# Minibinder replacements against an Oscillatoriales inclusion body protein

The target is an inclusion body protein from Oscillatoriales, possibly a single domain of it.

Target: MSQLILFNTIKVLTVIDCETLLELYPNPSTSMSNPTSISQTNLNKTIYTVTKDIDTMTGKPGSELNIRTDVQDKDILNLIKWRVTSLSLDTDLEAEFYEVRAINCSESLIYSPRKVESGQSSYWLSIFIGSGKVIYDWKLKISDRFGNILGCLSSQ

Starting binder: MKEKELRLFKESMETNLEEYGPEEFAEDFHDLIRMFKEALKEGDPPFGITLEDIEELEEHFERLMRRRRRRR

Predicted starting complex, target first:
């Protein structure tokens, strides 16, 4: 039975409660190479990840996707498009992942996430072939409207 | 990429265009092509895709977009 290749797009949004995160870490690193680690307890309080894809479920905040396929004997190419935003819509705080690494996974193939810059925003692309769990580690930059770095933090 | 795999990928493009509409499909297709080209430069292309395969997918994309513009 020959394998079929299907192209599927999974769109993910991670919302960062930047105000609460800066309260929890009032003197975070401002060095992108040496971010402040966020505890799991504080990740649970400040990071919310959602997806539109009915066949994908989120797990641990901001780091885990469970991708399912119901196609027979098929390789599915999943394009994962991942955006980040600040919860505080009326503030000047902006959130951006500046590094995303896939740690993975099951026997499925994953390709390293890559950043795309689009105008004044950015997002991340990843390819995952097959189904199963993908775990991502990321590094977060919180900045103000002038681009000043207020904090660099990591999911590690 | 094998000829059968490339054909099935093109069929999947048509399905995605119908499901998501032309603007979203175009963005997703361009992002996918970006990832393919990056993977090719690193020597680890998905499904063994070549530059020739990518060009064929890009031609198919243009054909699909032209057909859609002609509908009334």
């Amino acid at each position: 039975m020959s394998q079929l290749i299907l192209f599927n797009t999974i769109k993910v949004l991670t919302v960062i409660d930047c105000e609460t995160l800066l309260e929890l870490y009032p003197n975070p690193s401002t060095s992108m190479s040496n971010p402040t680690s966020i505890s799991q307890t504080n990740l649970n309080k400040t990071i919310y990840t959602v997806t539109k894809d009915i066949d994908t479920m989120t797990g641990k905040p901001g780091s885990e996707l469970n991708i399912r396929t119901d196609v027979q004997d098929k390789d599915i190419l999943n394009l994962i498009k991942w955006r980040v935003t600040s919860l505080s819509l009326d503030t000047d705080l902006e959130a951006e992942f500046y590094e995303v690494r896939a740690i993975n996974c099951s026997e499925s193939l994953i390709y390293s996430p890559r950043k795309v810059e689009s105008g004044q925003s950015s997002y991340w692309l990843s390819i995952f072939i097959g189904s199963g769990k993908v775990i991502y580690d990321w590094k977060l930059k919180i900045s103000d409207r002038f681009g000043n770095i207020l904090g660099c933090l990591s999911s590690q | 990429m094998k000829e059968k795999e490339l054909r099935l990928f093109k069929e999947s493009m048509e399905t995605n265009l119908e499901e998501y509409g032309p603007e979203e499909f175009a963005e997703d297709f361009h992002d996918l092509i970006r990832m393919f080209k990056e993977a090719l430069k690193e020597g680890d292309p998905p499904f063994g895709i070549t530059l020739e395969d990518i060009e064929e997918l890009e031609e198919h994309f243009e054909r699909l977009m032209r057909r859609r513009r002609r509908r009334r």

All structures and binding effects here are computed estimates that experiments would have to confirm.

## The middle of helix 2

Q: Should I expect the binder replacements D28Y/D31W/L32F/F47Y to leave binding intact, or change it?

A: Change it, much for the worse, in predictions against the starting design, our initial reference. No reliable bound structure emerges. Both aspartates form salt bridges with target K81, so losing their charge while adding bulky rings may be responsible.

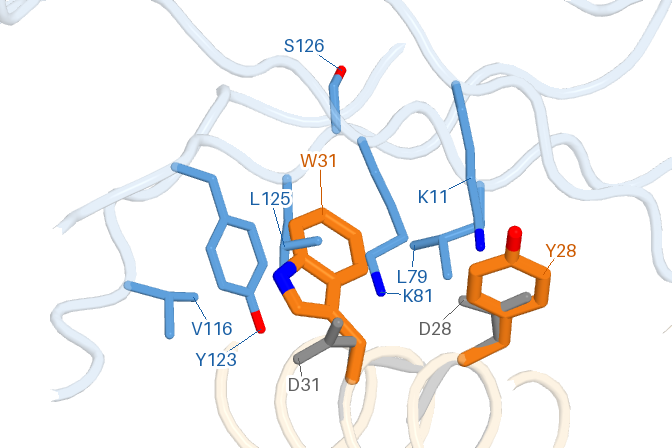
D31W and D28Y overlaid on the earlier pose near target K11, K81 and Y123, with old side chains gray, new ones orange and target residues blue. These views use one predicted model apiece and draw its polar contacts as dashes; the text follows the consensus of the predictions, so the two can differ.

Q: Suppose D31E/L32R/E42L/P46R were introduced. What would happen to binding?

A: It would probably weaken greatly, and the candidate cannot be placed with confidence. Binder L32 rests against target F7 and L77, a hydrophobic patch likely to suit arginine poorly.

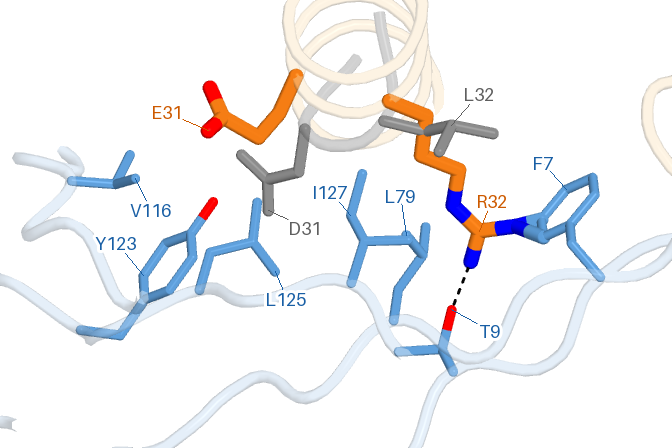
D31E and L32R near target F7, Y123 and L125.

Q: Is binding better after F9Y/S12A/L32E, or not?

A: Not. It is predicted to be far worse, again with an uncertain placement. Charge of either sign at binder position 32 may be costly to bury, though the other replacements could contribute.

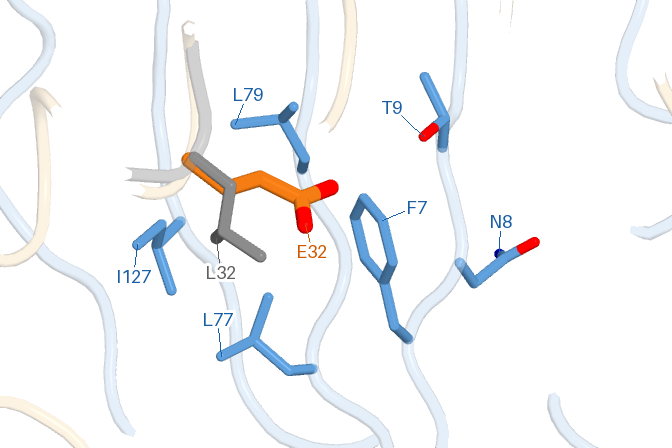
L32E overlaid on the earlier pose near target F7, L77 and L79.

## Helix 1 and the loop

Q: Would the L8G/F47Y candidate bind better or worse than the reference?

A: Better, by prediction, so it becomes the reference. Glycine gives up leucine's contact with target L4, while tyrosine keeps target D75, L77 and I129 but loses I5. These contacts do not explain the gain.

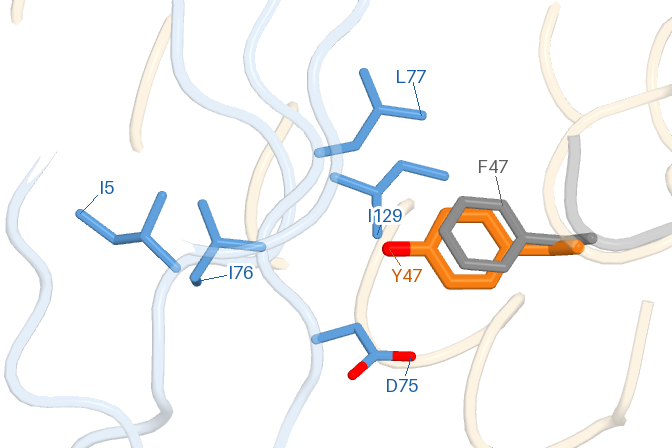
F47Y beside target D75, L77 and I129.

## Helix 2 along the target's strands

Q: Should I expect R34Y/E38K/A39S to leave binding intact, or change it?

A: Leave it roughly intact, the prediction says, and the reference stays. Tyrosine reaches target L125 as well as V116, lysine turns a salt bridge with target R114 into a meeting of like charges, and serine loses target Y111. Gains and losses may cancel.

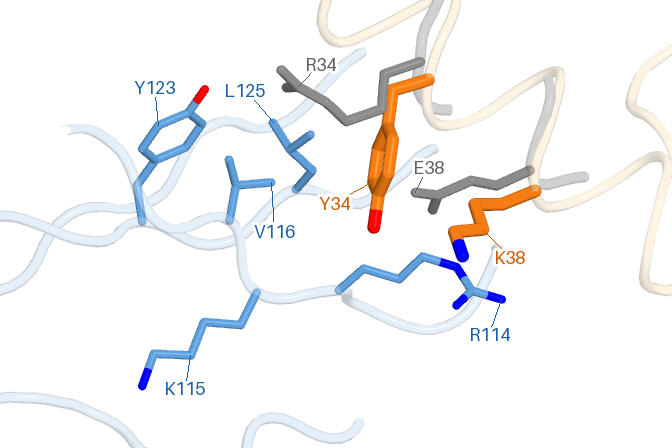
R34Y and E38K near target R114, V116 and L125.

Q: Suppose N16K/M35L were introduced. What would happen?

A: Binding would probably weaken. Lysine hydrogen-bonds to target T9 instead of the F7 backbone. Leucine trades target S126 for Y111, which loses its contacts with binder D44 and P46. Unbranched methionine may fit this spot better.

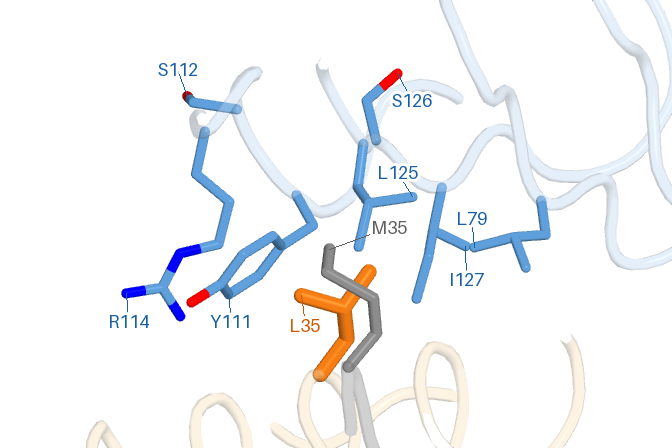
M35L among target Y111, R114, L125 and I127.

Q: Is binding better after D31Q/M35T, or not?

A: Not. It is modelled as worse, and the binder shifts. Neutral glutamine loses the links to target K81 and Y123, and short threonine no longer reaches target L125 or S126. New hydrogen bonds to target R114 apparently do not compensate.

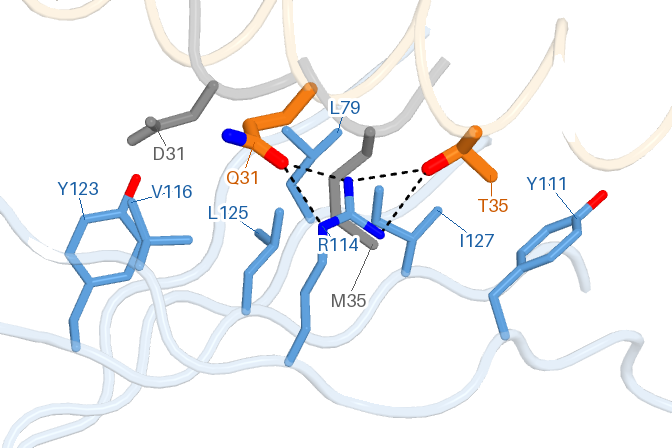
M35T and D31Q near target R114, Y123 and L125.

Q: Would E5Q/E11R/E24Q/D31Y bind better or worse than the reference?

A: Far worse, as computed. Tyrosine lies against target V116 and L125, but the binder moves, and positions 24, 28 and 31 all lose salt bridges. Removing acids opposite the target's lysines is a plausible cause.

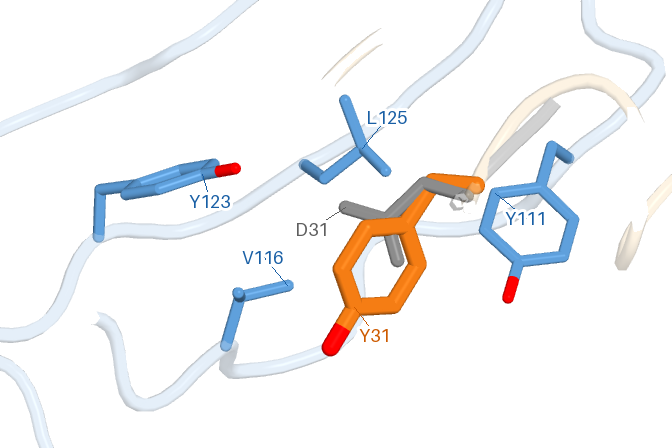
D31Y near target V116, Y123 and L125, with the old binder overlaid on the new pose.

Q: Should I expect R34Y/E38K alone to change binding?

A: Expect about the same binding, so neither is kept. Tyrosine spreads from target V116 onto R114 and L125, while lysine again forfeits the salt bridge. The matching result with A39S suggests that serine matters little in this combination.

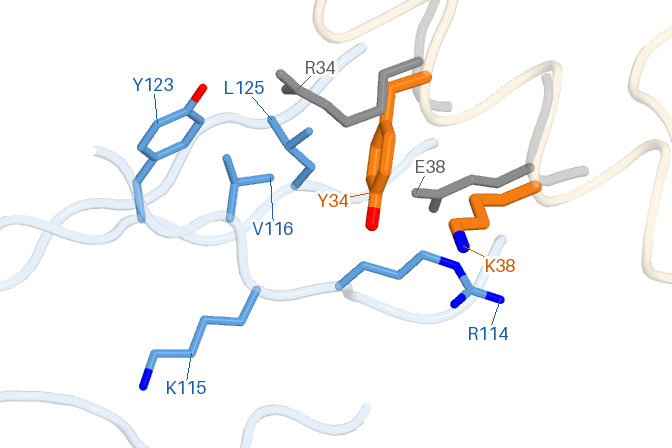
R34Y and E38K beside target R114, V116 and L125.

Q: Suppose F36Y/E42Y were introduced. What would happen?

A: Binding would probably weaken sharply. Binder position 36 keeps target L77 but loses I127, perhaps because a hydroxyl fits poorly on that nonpolar surface. Binder position 42 also loses its salt bridge to target R114, so either replacement could be responsible.

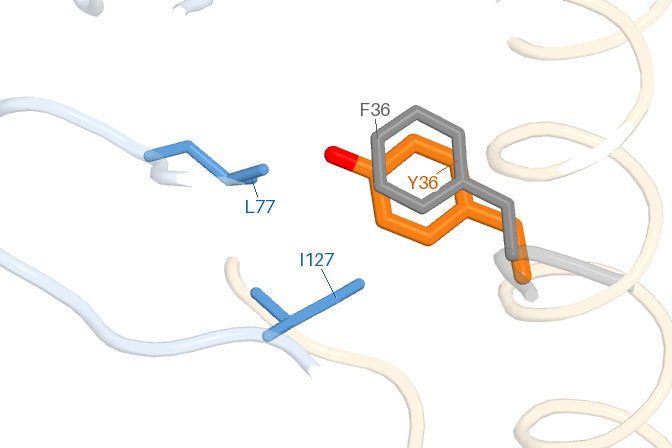
F36Y beside target L77 and I127.

Q: Is binding better after F9L/D31W/E38R, or not?

A: Not. Predicted binding is worse, and the binder shifts. Tryptophan exchanges the polar links to target K81 and Y123 for contacts with Y111 and V116, while arginine puts positive charge beside target R114. Leucine meets target I5 instead of F7.

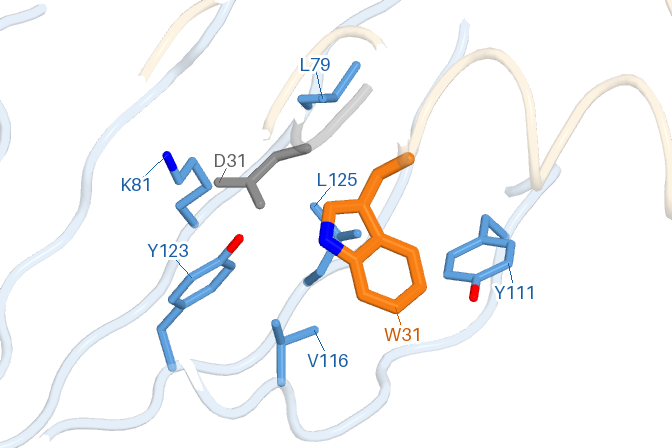
D31W near target K81, Y111, V116 and L125.

## The interface edges and central face

Q: Would K4E/E38V/A39H/D44N bind better or worse than the reference?

A: Better, by prediction, and all four carry forward. Binder E4 gains contact with target S2, and valine touches target R114 without the former salt bridge, which thus appears dispensable. Histidine and asparagine both lie against target Y111, although binder position 44 loses its backbone hydrogen bond. No single replacement can take the credit.

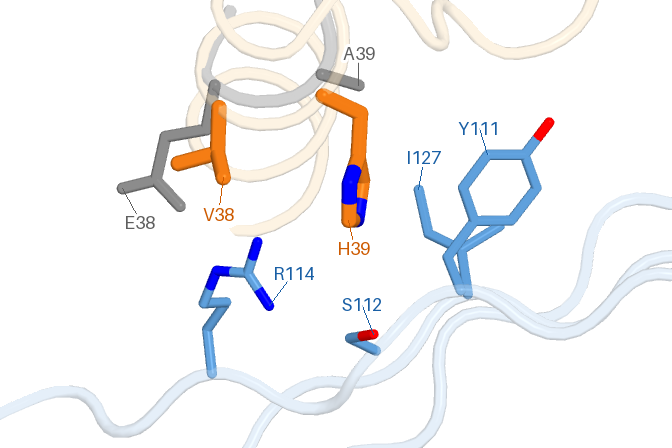
A39H and E38V near target Y111, S112 and R114.

Q: Should I expect Y20I/D28E/D31Y/P46Y to leave binding intact, or change it?

A: Expect a large change for the worse. Binder Y31 makes broad contact around target L125, but the binder shifts and helix 1 loses its hydrogen bonds to the target F7 backbone. Local gains seem unable to offset disruption elsewhere.

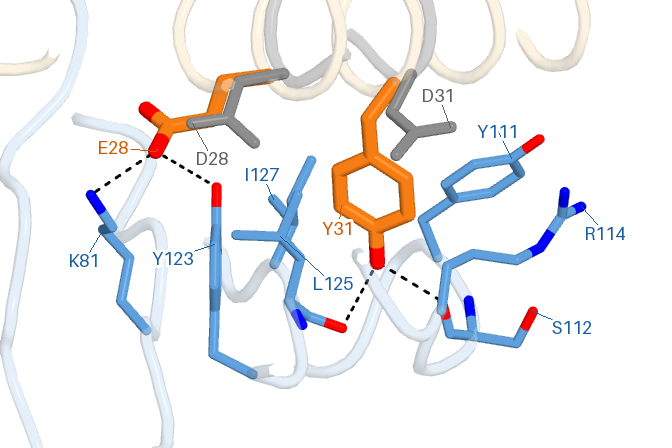
D31Y and D28E near target K81, Y123 and L125, with the old binder overlaid on the new pose.

Q: Suppose E5Q/F9L/R34F were introduced. What would happen?

A: Binding would likely improve, making this the new reference. The helix 1 replacements preserve contact with target I5 and F7. Phenylalanine covers target L125 as well as V116, and burying that hydrophobic pair may help, though its effect is not isolated.

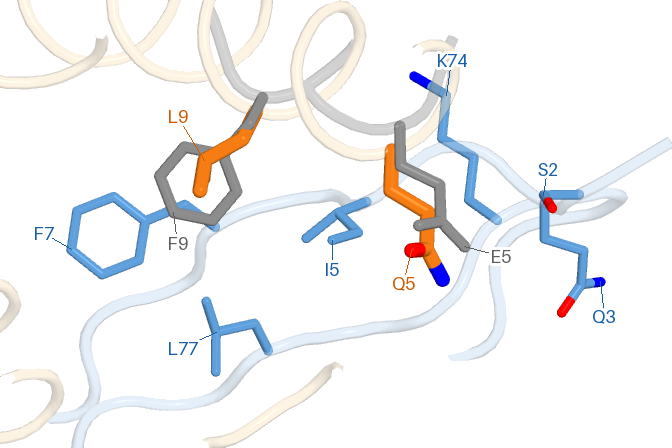
F9L and E5Q near target I5 and F7.

Q: Is binding better after K2A/L9F/E24K/L32F, or not?

A: Not. It is computed to be far worse. Reversing the charge at binder position 24 removes the salt bridge to target K11. Binder F32 leaves target F7 for L79 and I127, and binder S12 loses its hydrogen bond to the target F7 backbone, possibly through crowding by the larger rings.

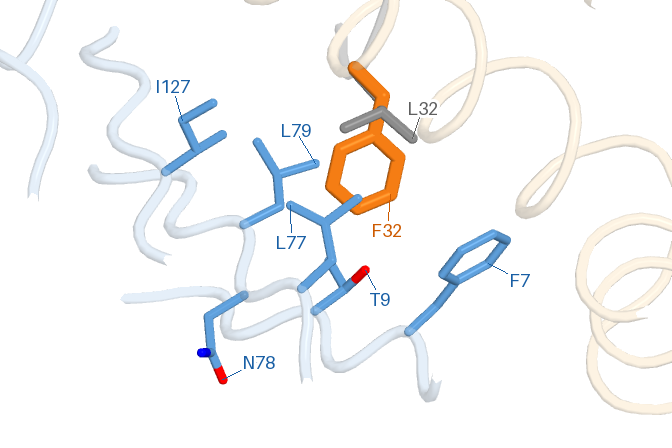
L32F among target F7, L77, L79 and I127.

Q: Would Q5T/L32V/F36L/E42K bind better or worse than the reference?

A: Much worse, as modelled, with the binder displaced. Valine loses target L77, leucine loses target I127, and lysine loses the bridge to target R114. The smaller hydrophobic side chains may underfill the center.

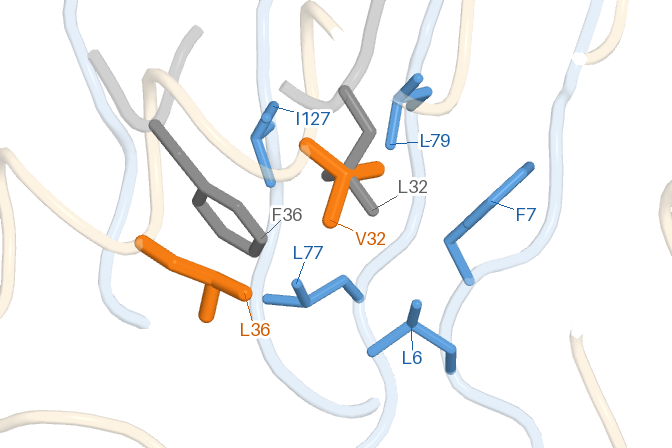
L32V and F36L near target F7, L77 and I127.

## The loop and helix 2

Q: Should I expect D31I/P46F to leave binding intact, or change it?

A: Expect it to worsen greatly. Isoleucine touches target L79 and L125 but cannot reproduce aspartate's bonds to target K81 and Y123. Phenylalanine meets target I110 instead of Y111. The binder shifts, and losing proline's rigidity may add to the cost.

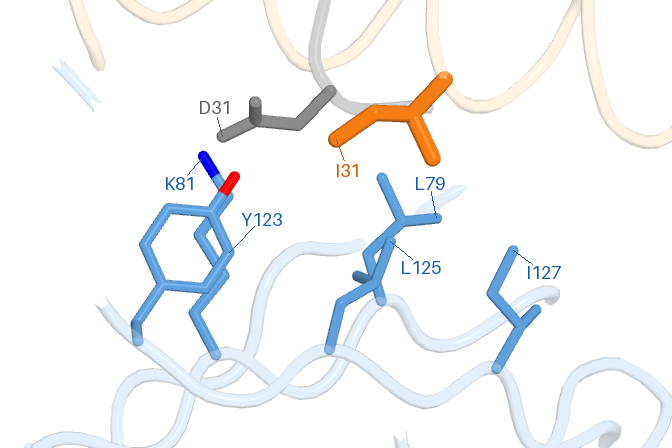
D31I near target L79, K81, Y123 and L125.

Q: Suppose E27N/F34K/N44G/Y47Q were introduced. What would happen?

A: Binding would probably fall steeply. Lysine only grazes target V116 and L125, glycine loses target Y111, and glutamine retains only target I129 from the patch tyrosine covers. Reduced hydrophobic burial is a likely explanation.

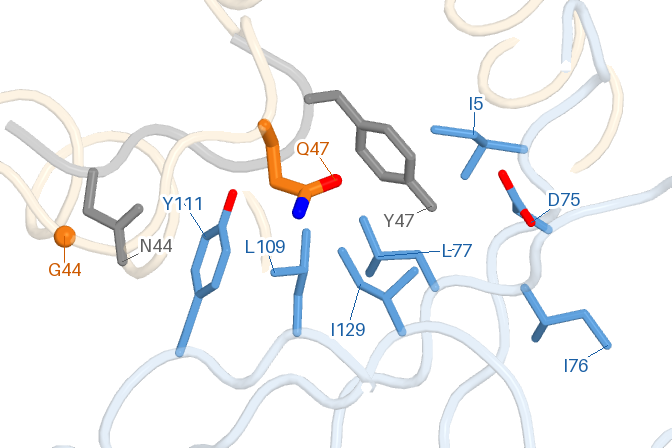
Y47Q and N44G near target L77, Y111 and I129.

Q: Is binding better after L9F/M35E/H39A/Y47F, or not?

A: Not. The prediction is far worse. Glutamate gains a salt bridge to target R114 but brings charge against target L125 and I127, which is probably costly. Alanine loses target S112, and binder F34 leaves target V116 and L125. Binder F47 keeps all of tyrosine's partners.

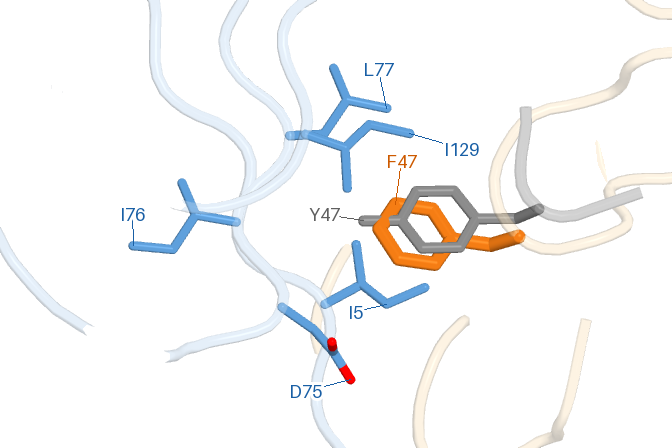
Y47F beside target I5, D75, L77 and I129.

## The whole interface

The best design combines L8G/F47Y, K4E/E38V/A39H/D44N and E5Q/F9L/R34F. It is predicted to bind far better than the start, with a confidently modelled interface.

Final binder: MKEEQLRGLKESMETNLEEYGPEEFAEDFHDLIFMFKVHLKEGNPPYGITLEDIEELEEHFERLMRRRRRRR

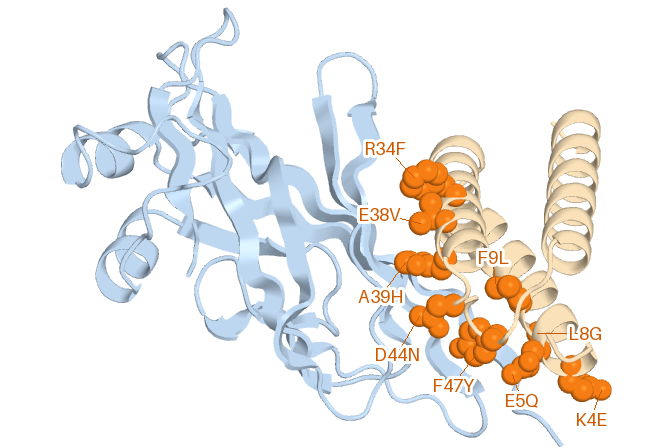
The final complex, with the target pale blue, the binder pale orange and side chains that differ from the start as orange spheres.

The predictions favor a hydrophobic center bordered by well-placed polar groups, although replacements come in sets, so each position's role is inferred. Binder L32, M35 and F36 form that center over target F7, L77, L125 and I127. Aromatic binder residues extend it, F34 over target V116 and L125, and Y47 over target L77 and I129.

On the polar side, they favor acids at binder positions 24, 28 and 31, facing target K11 and K81, and at 42, facing target R114. Binder S12 and N16 supply small hydrogen-bonding groups to the target F7 backbone, while binder H39, N44 and P46 gather around target Y111. Binder positions 8 and 38 appear more forgiving.

The predictions argue against charging or resizing the central hydrophobic residues, and against exchanging binder D31 for something larger. Every candidate that replaces D31, L32, M35 or F36 is predicted to bind worse, even when it gains new contacts.